Interviewer: The target is Staphostatin B, with this sequence: MDKININVKYLESLSKAEEELLNHFKGEWISQDDSLSVNIRILFAEPSDLEDIYDIKTISTTDNELTLSQTSTQDFVVCLKKKDLQHISYEVMDIEGIGSSKPYLLEKG

The starting binder is a nanobody, numbered sequentially along its chain: QVQLQESGGGLVQAGGSLRLSCAASGSTISGNTVGWYRQAPGKQREFVAISFSGVIEYAGSVKGRFTISRDNAKNTVYLQMNSLEPEDTAVYYCNVIDPFGAYWGQGTQVTVSA

In silico complex, binder last:
Amino acid sequence: MDKININVKYLESLSKAEEELLNHFKGEWISQDDSLSVNIRILFAEPSDLEDIYDIKTISTTDNELTLSQTSTQDFVVCLKKKDLQHISYEVMDIEGIGSSKPYLLEKG
Amino acid sequence: QVQLQESGGGLVQAGGSLRLSCAASGSTISGNTVGWYRQAPGKQREFVAISFSGVIEYAGSVKGRFTISRDNAKNTVYLQMNSLEPEDTAVYYCNVIDPFGAYWGQGTQVTVSA
């Protein structure tokens, strides 16, 4: 099982609806075949010494979508979409938006 | 650390063939998205070929002439380029996208003379 940790820096400028969507992604999400686990946390304080720290690039309550960029030198974007109360999709895209991973359908763990 | 190393570029006459290779380390290509992109001088990097989840797609300008393939045991991606044209002249980059990130090689030059 591949295990991914995503630590999202909280952004104080978010609307209430945007915060609600961000909070939906919080927690552990597991692919149906147990090949991938994604654990999403929200950091409310100054950036820590943790690796895998992400900034919110875009958030859309209309599209139920959150995109994240890593604060390190990696050149990719993580795209998260709410599918329903128990499912999200997870996708990695290159920073130029030309290529992407397959989308992973993840279930609330 | 993920590293991608392209090779197989060079100078070839129009109508010729080249086979590009991309050796990956630090990430497996099996089950992941692999692709080839190219950048001609003064132009934006453009899509050439992509392989993911049993699906293969090509840019219209190379369809029928180029073939992407992979050898999972060698962790290597290939681009077979046939019927090359001067317009195919570019630096060719391989790309791997896994659940952890997206990675690019340093590129290999392909030059097609008339």

All structures and binding outcomes here are predictions, not experimental findings.

Does F100E, in the binder's CDR3 loop, improve complementarity with the target?

Designer: No, predicted binding is far worse. F100 rests against the target's D2 and I4, whereas the mutant has no reliable bound arrangement. Glutamate probably suits neither the acidic D2 nor the nonpolar I4. The starting design remains the incumbent, our best so far.

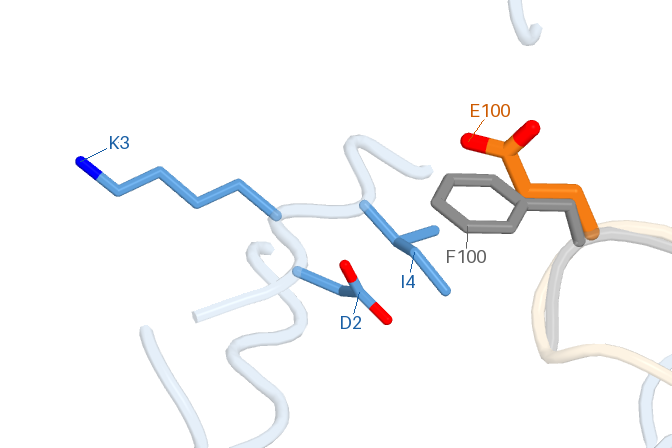
F100E beside target D2, K3 and I4, with the old side chain gray, the new one orange and target residues blue. Each close-up shows one of several predicted models, with close polar atoms joined by dashes; the text goes by what most predictions agree on, which may be fewer bonds.

Interviewer: Does F100V compromise binding relative to the incumbent?

Designer: Yes, severely, according to the prediction. Again, no convincing complex emerges. Valine is nonpolar but short, which suggests that hydrophobicity alone cannot replace the ring's reach toward target D2 and I4.

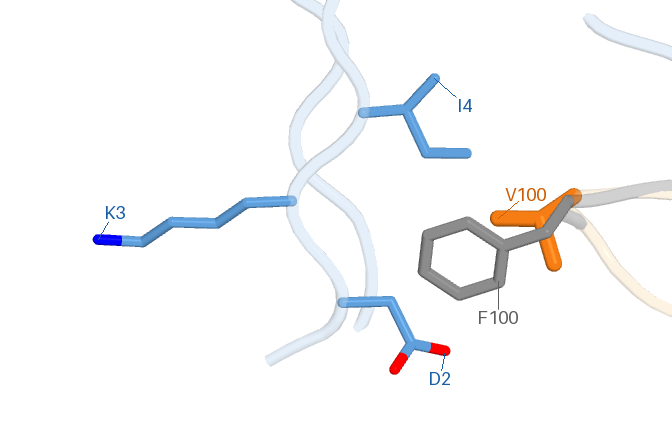
F100V near target D2, K3 and I4.

Interviewer: Tell me whether I97L, also in CDR3, affects binding.

Designer: It seems to: modelled binding weakens. Isoleucine nestles against target V92, G99, S100 and S101. Leucine meets D94 and S100, and the binder's A102 loses its contact with D94. These side chains are isomers, so the position of the branch appears to matter.

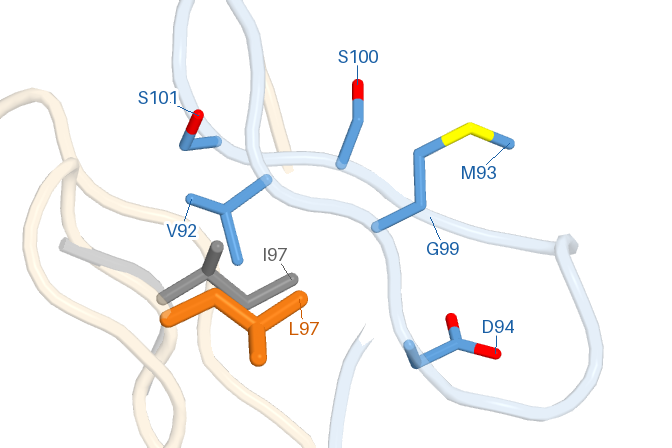
I97L among target V92, D94, G99, S100 and S101.

Interviewer: Does G101F in CDR3 improve the fit?

Designer: No, computed binding drops sharply. Glycine only grazes target F76 and V92, and the mutant cannot be placed with confidence. Despite those hydrophobic neighbours, the loop may need glycine's small size or backbone freedom.

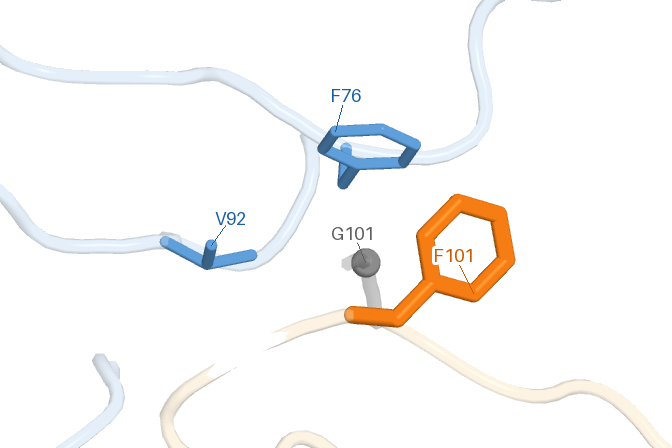
G101F beside target F76 and V92.

Interviewer: Does I50T, in CDR2, compromise binding?

Designer: No, it is predicted to roughly match the incumbent. A faint contact with target G99 disappears. Elsewhere, binder T33 gains a hydrogen bond to the backbone of target K102, while binder R45 and F52 meet target I98 and K102, respectively. These additions bring no clear advantage, so I50 stays.

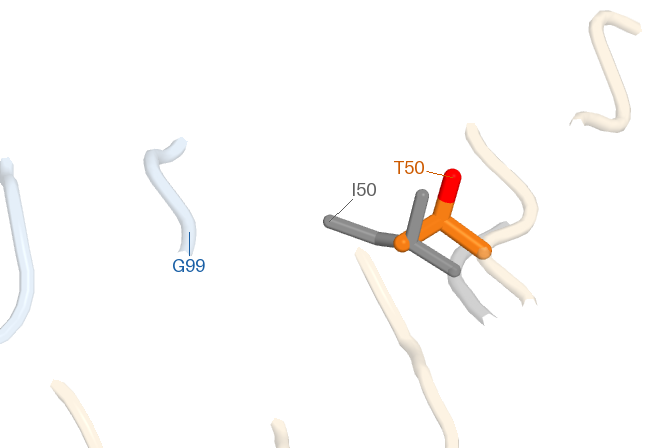
I50T near target G99.

Interviewer: Tell me whether G101T affects binding.

Designer: It seems to: predicted binding is much weaker. Glycine's light contact with target F76 and V92 gives way to an uncertain placement of the whole binder. Even a modest side chain is poorly tolerated, perhaps because it restricts the shape of CDR3.

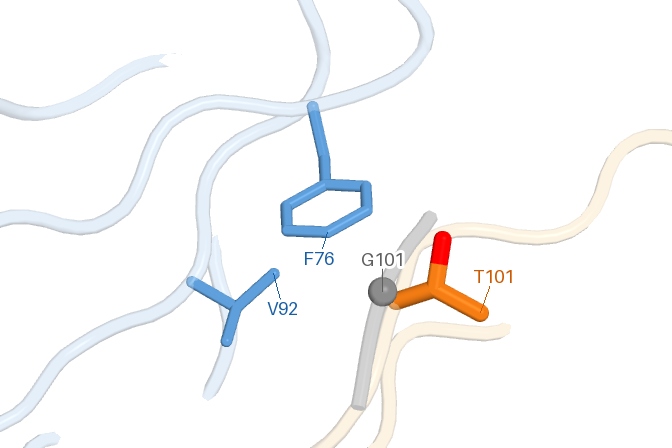
G101T beside target F76 and V92.

Interviewer: Does V55I, in CDR2, improve complementarity?

Designer: Yes, modelled binding improves, and this mutant becomes the incumbent. Neither side chain makes lasting contact with the target, but binder F52 now meets target K102, and binder W104 meets target G97. The effect may be indirect, though the contacts do not show how.

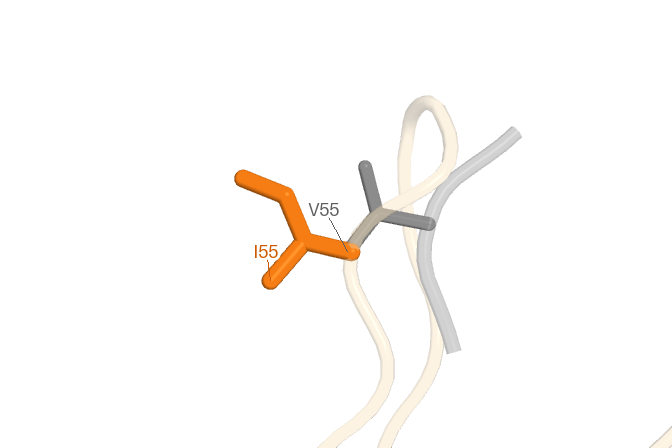
V55I, with no target residue close enough to be drawn.

Interviewer: With V55I carried forward, do G31R in CDR1 and F100L together compromise binding?

Designer: Yes, the predicted loss is large. Binder position 31 trades a glancing contact with target K102 for a salt bridge to D2, while L100 keeps target I4 but leaves D2. Binder E57 also gains a salt bridge to K102. However, the incumbent's links from T33, Y37 and R45 to target S100, G97 and E96, respectively, are lost. The new charge pairs apparently cannot compensate, though neither mutation can be blamed alone.

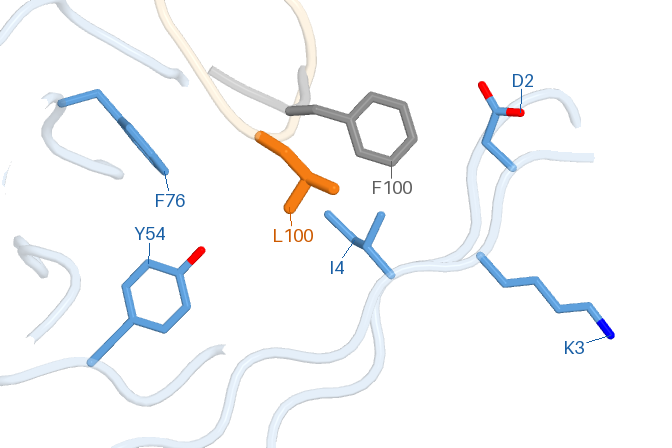
F100L near target D2, I4 and F76.

Interviewer: Tell me whether P99G, in CDR3, affects binding.

Designer: It seems to: computed binding falls steeply. Proline lies against target L36 and Y104, with a backbone hydrogen bond to Y90. The mutant has no dependable pose, plausibly because glycine removes that packing surface and loosens the loop.

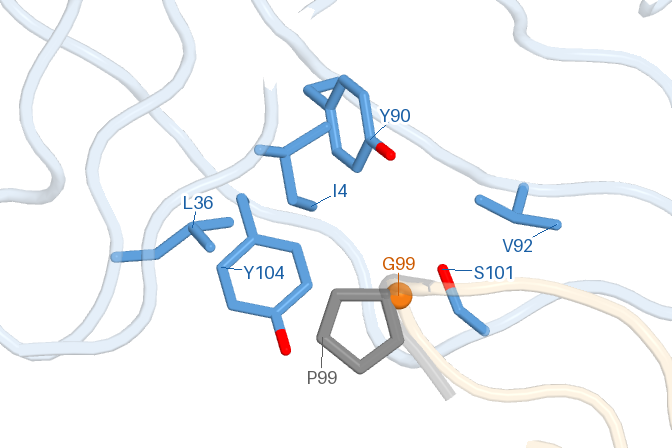
P99G among target L36, Y90 and Y104.

Interviewer: Do D98A and F100W, both in CDR3, improve the fit?

Designer: No, binding is expected to worsen. Position 98 still skims target V92 but no longer S101, and tryptophan contacts target D2 without I4. The links from binder T33, Y37 and R45 to target S100, G97 and E96 disappear again. The larger ring may fit less well, but its effect is entangled with removing the aspartate.

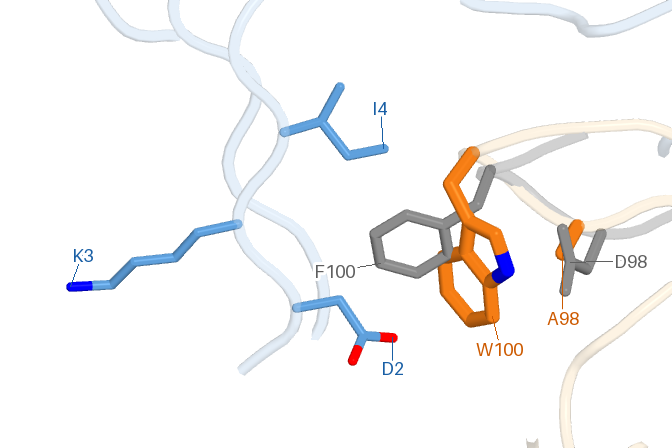
F100W and D98A, with target D2, K3 and I4.

Interviewer: Do G31N and P99Y compromise binding?

Designer: Yes, heavily, in the prediction. The incumbent's G31 brushes target K102 and its P99 sits against L36 and Y104, but this mutant yields no trustworthy complex. Tyrosine could be too bulky there, although G31N may also contribute.

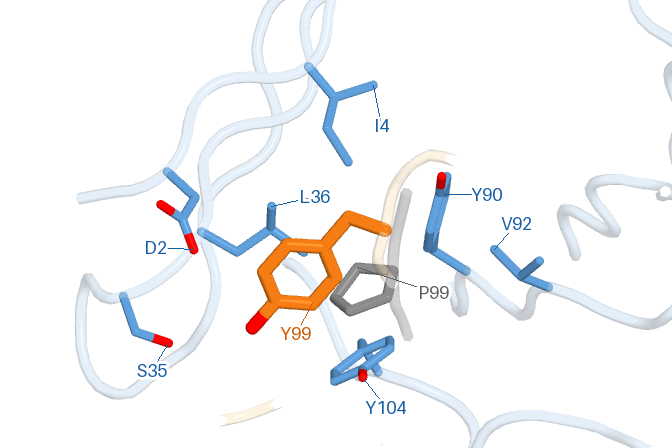
P99Y among target L36, Y90 and Y104.

Interviewer: Tell me whether E57L in CDR2, together with F100Y, affects binding.

Designer: It seems to: modelled binding is far weaker. E57 has no stable target partner in the incumbent, while F100 covers target D2 and I4. With no credible pose for the mutant, I cannot tell whether the lost charge, the added hydroxyl or both are responsible.

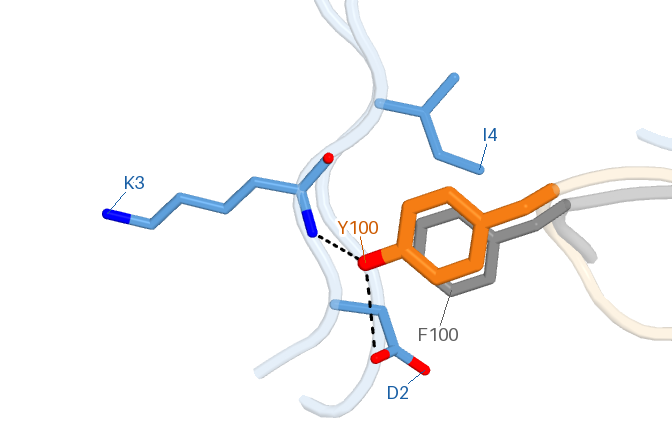
F100Y beside target D2, K3 and I4.

Interviewer: Does F52K, in CDR2, improve complementarity?

Designer: Yes, predicted binding improves. Phenylalanine leans on target K102, whereas lysine forms a salt bridge with target E91 and a hydrogen bond to S100. A flexible, positively charged donor seems better suited to this polar patch. F52K joins V55I in the incumbent.

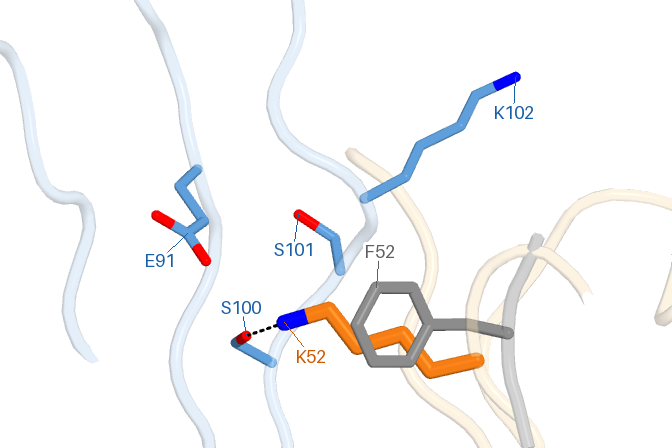
F52K near target E91, S100 and K102.

Interviewer: Do I97W and A102T, both in CDR3, compromise binding relative to that incumbent?

Designer: Yes, computed binding is much worse. I97 fits against target V92, D94 and G99 through S101, with A102 also against D94. The mutant has no well-defined placement. Both replacements are larger, so crowding is plausible, but their effects cannot be separated.

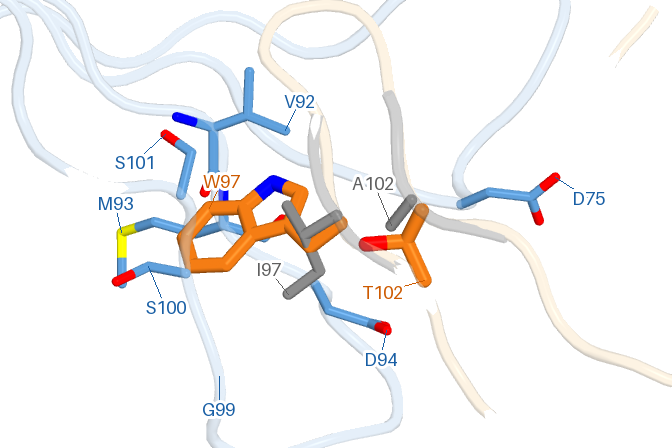
I97W and A102T laid onto the earlier design's pose, near target V92, D94 and S100.

Interviewer: Tell me whether S53E in CDR2, together with P99K, affects binding.

Designer: It seems to: predicted binding improves, and both enter the incumbent. E53 settles against target K102, which serine only skirts. K99 preserves proline's contacts with target L36 and Y104 and the backbone hydrogen bond to Y90, and it adds packing against D2 and I4 and a salt bridge to D2. Lysine's hydrocarbon stem may substitute for proline's ring while its tip reaches the acid, though the gain belongs to the pair.

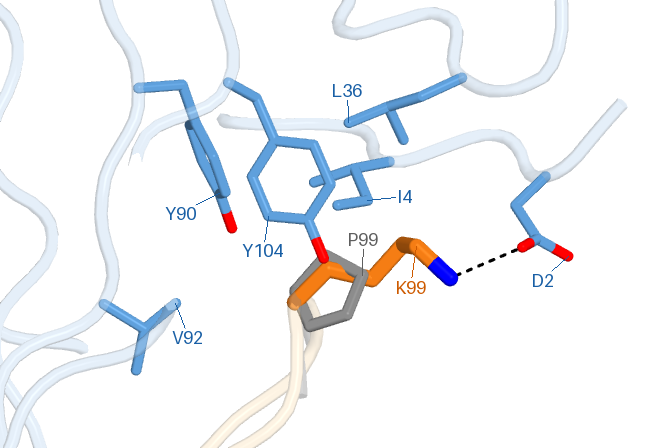
P99K among target D2, I4, L36, Y90 and Y104.

Interviewer: Do N95D and D98G, in CDR3, improve the fit?

Designer: No, modelled binding worsens greatly. N95 hydrogen-bonds to target D94, and aspartate instead puts two negative charges close together. Position 98 keeps its marginal contacts with target V92 and S101. Binder Y37 rearranges its contacts, and binder R45 loses its salt bridge to target E96. Repulsion is a likely cause, but glycine could also unsettle the loop.

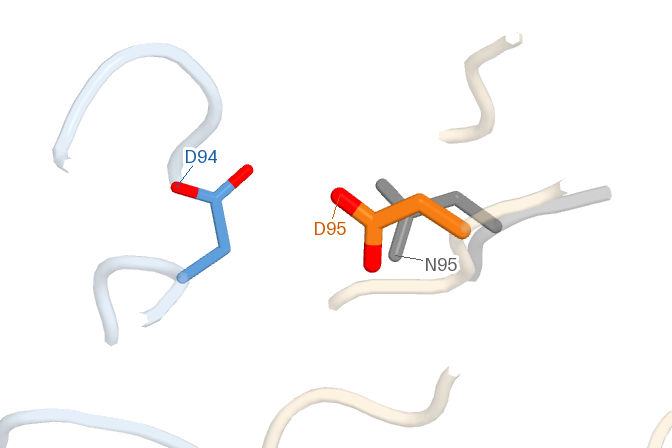
N95D beside target D94.

Interviewer: Does A102H compromise binding?

Designer: Yes, by a wide predicted margin. Alanine sits against target D94, while histidine moves to target D75, packing there and hydrogen-bonding to its backbone. The binder's CDR1 gains contacts, but its framework residues Y37 and R45 lose their links to target G97, I98 and E96. The larger residue may shift how the binder sits.

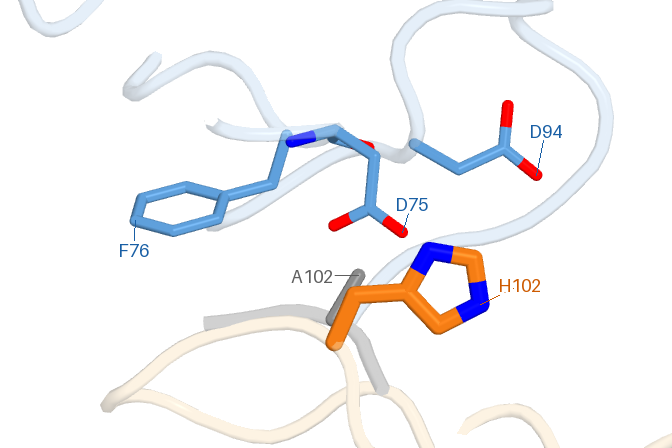
A102H near target D75, F76 and D94.

Interviewer: Tell me whether G101W affects binding.

Designer: It seems to: computed binding is far weaker. Tryptophan does press against target F76, which glycine hardly reaches. Yet binder Y37 switches from target G97 and I98 to D94 and G99, and binder R45 loses target E96. As with the other replacements here, adding a side chain may distort the loop or its seating.

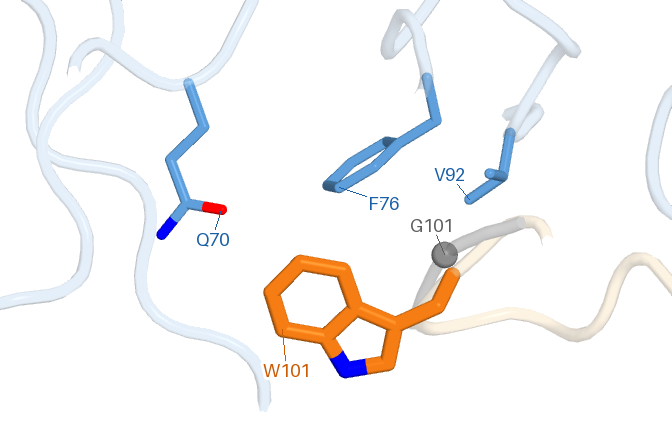
G101W near target Q70, F76 and V92.

Interviewer: Which design is best overall?

Designer: The one carrying F52K, S53E, V55I and P99K. It is predicted to bind far better than the start, with a confidently modelled interface. Its sequence is: QVQLQESGGGLVQAGGSLRLSCAASGSTISGNTVGWYRQAPGKQREFVAISKEGIIEYAGSVKGRFTISRDNAKNTVYLQMNSLEPEDTAVYYCNVIDKFGAYWGQGTQVTVSA

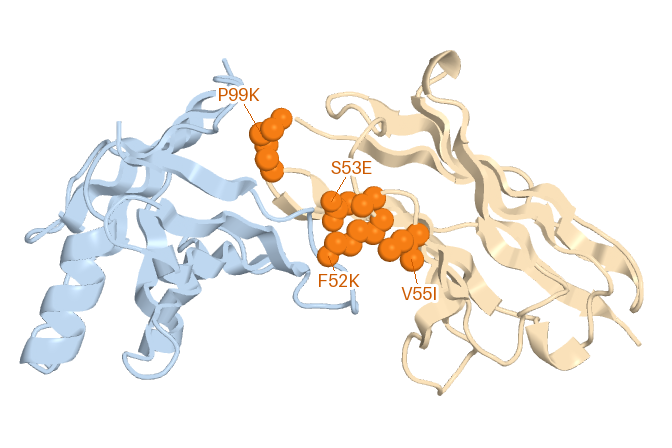
The final complex, with the target pale blue, the binder pale orange and side chains that differ from the start as orange spheres.

Interviewer: What does this target want from a binder?

Designer: The predictions favor a closely fitted CDR3. That means isoleucine at 97 against target V92, D94 and G99 through S101, and phenylalanine at 100 against target D2 and I4. At 99, they favor a side chain that covers target L36 and Y104, with lysine also pairing with D2. Glycine suits 101, while a small alanine at 102 and a neutral hydrogen-bonding asparagine at 95 suit target D94.

In CDR2, they favor lysine at 52 near target S100 and E91, although only the S100 hydrogen bond persists in the final complex. Isoleucine at 55 appears to help indirectly, and glutamate at 53, against target K102, is supported only alongside K99. Elsewhere, binder T33 holds the backbone of target S100, framework Y37, R45 and F47 grip the target's E96 to I98 stretch, and binder W104 engages D94 and E96.

The predictions argue against replacing F100, reshaping I97, stripping the side chain from 99, adding bulk at 101 or 102, and probably placing an acid beside target D94. They also disfavor gaining a local contact at the cost of the framework's hold on the target loop.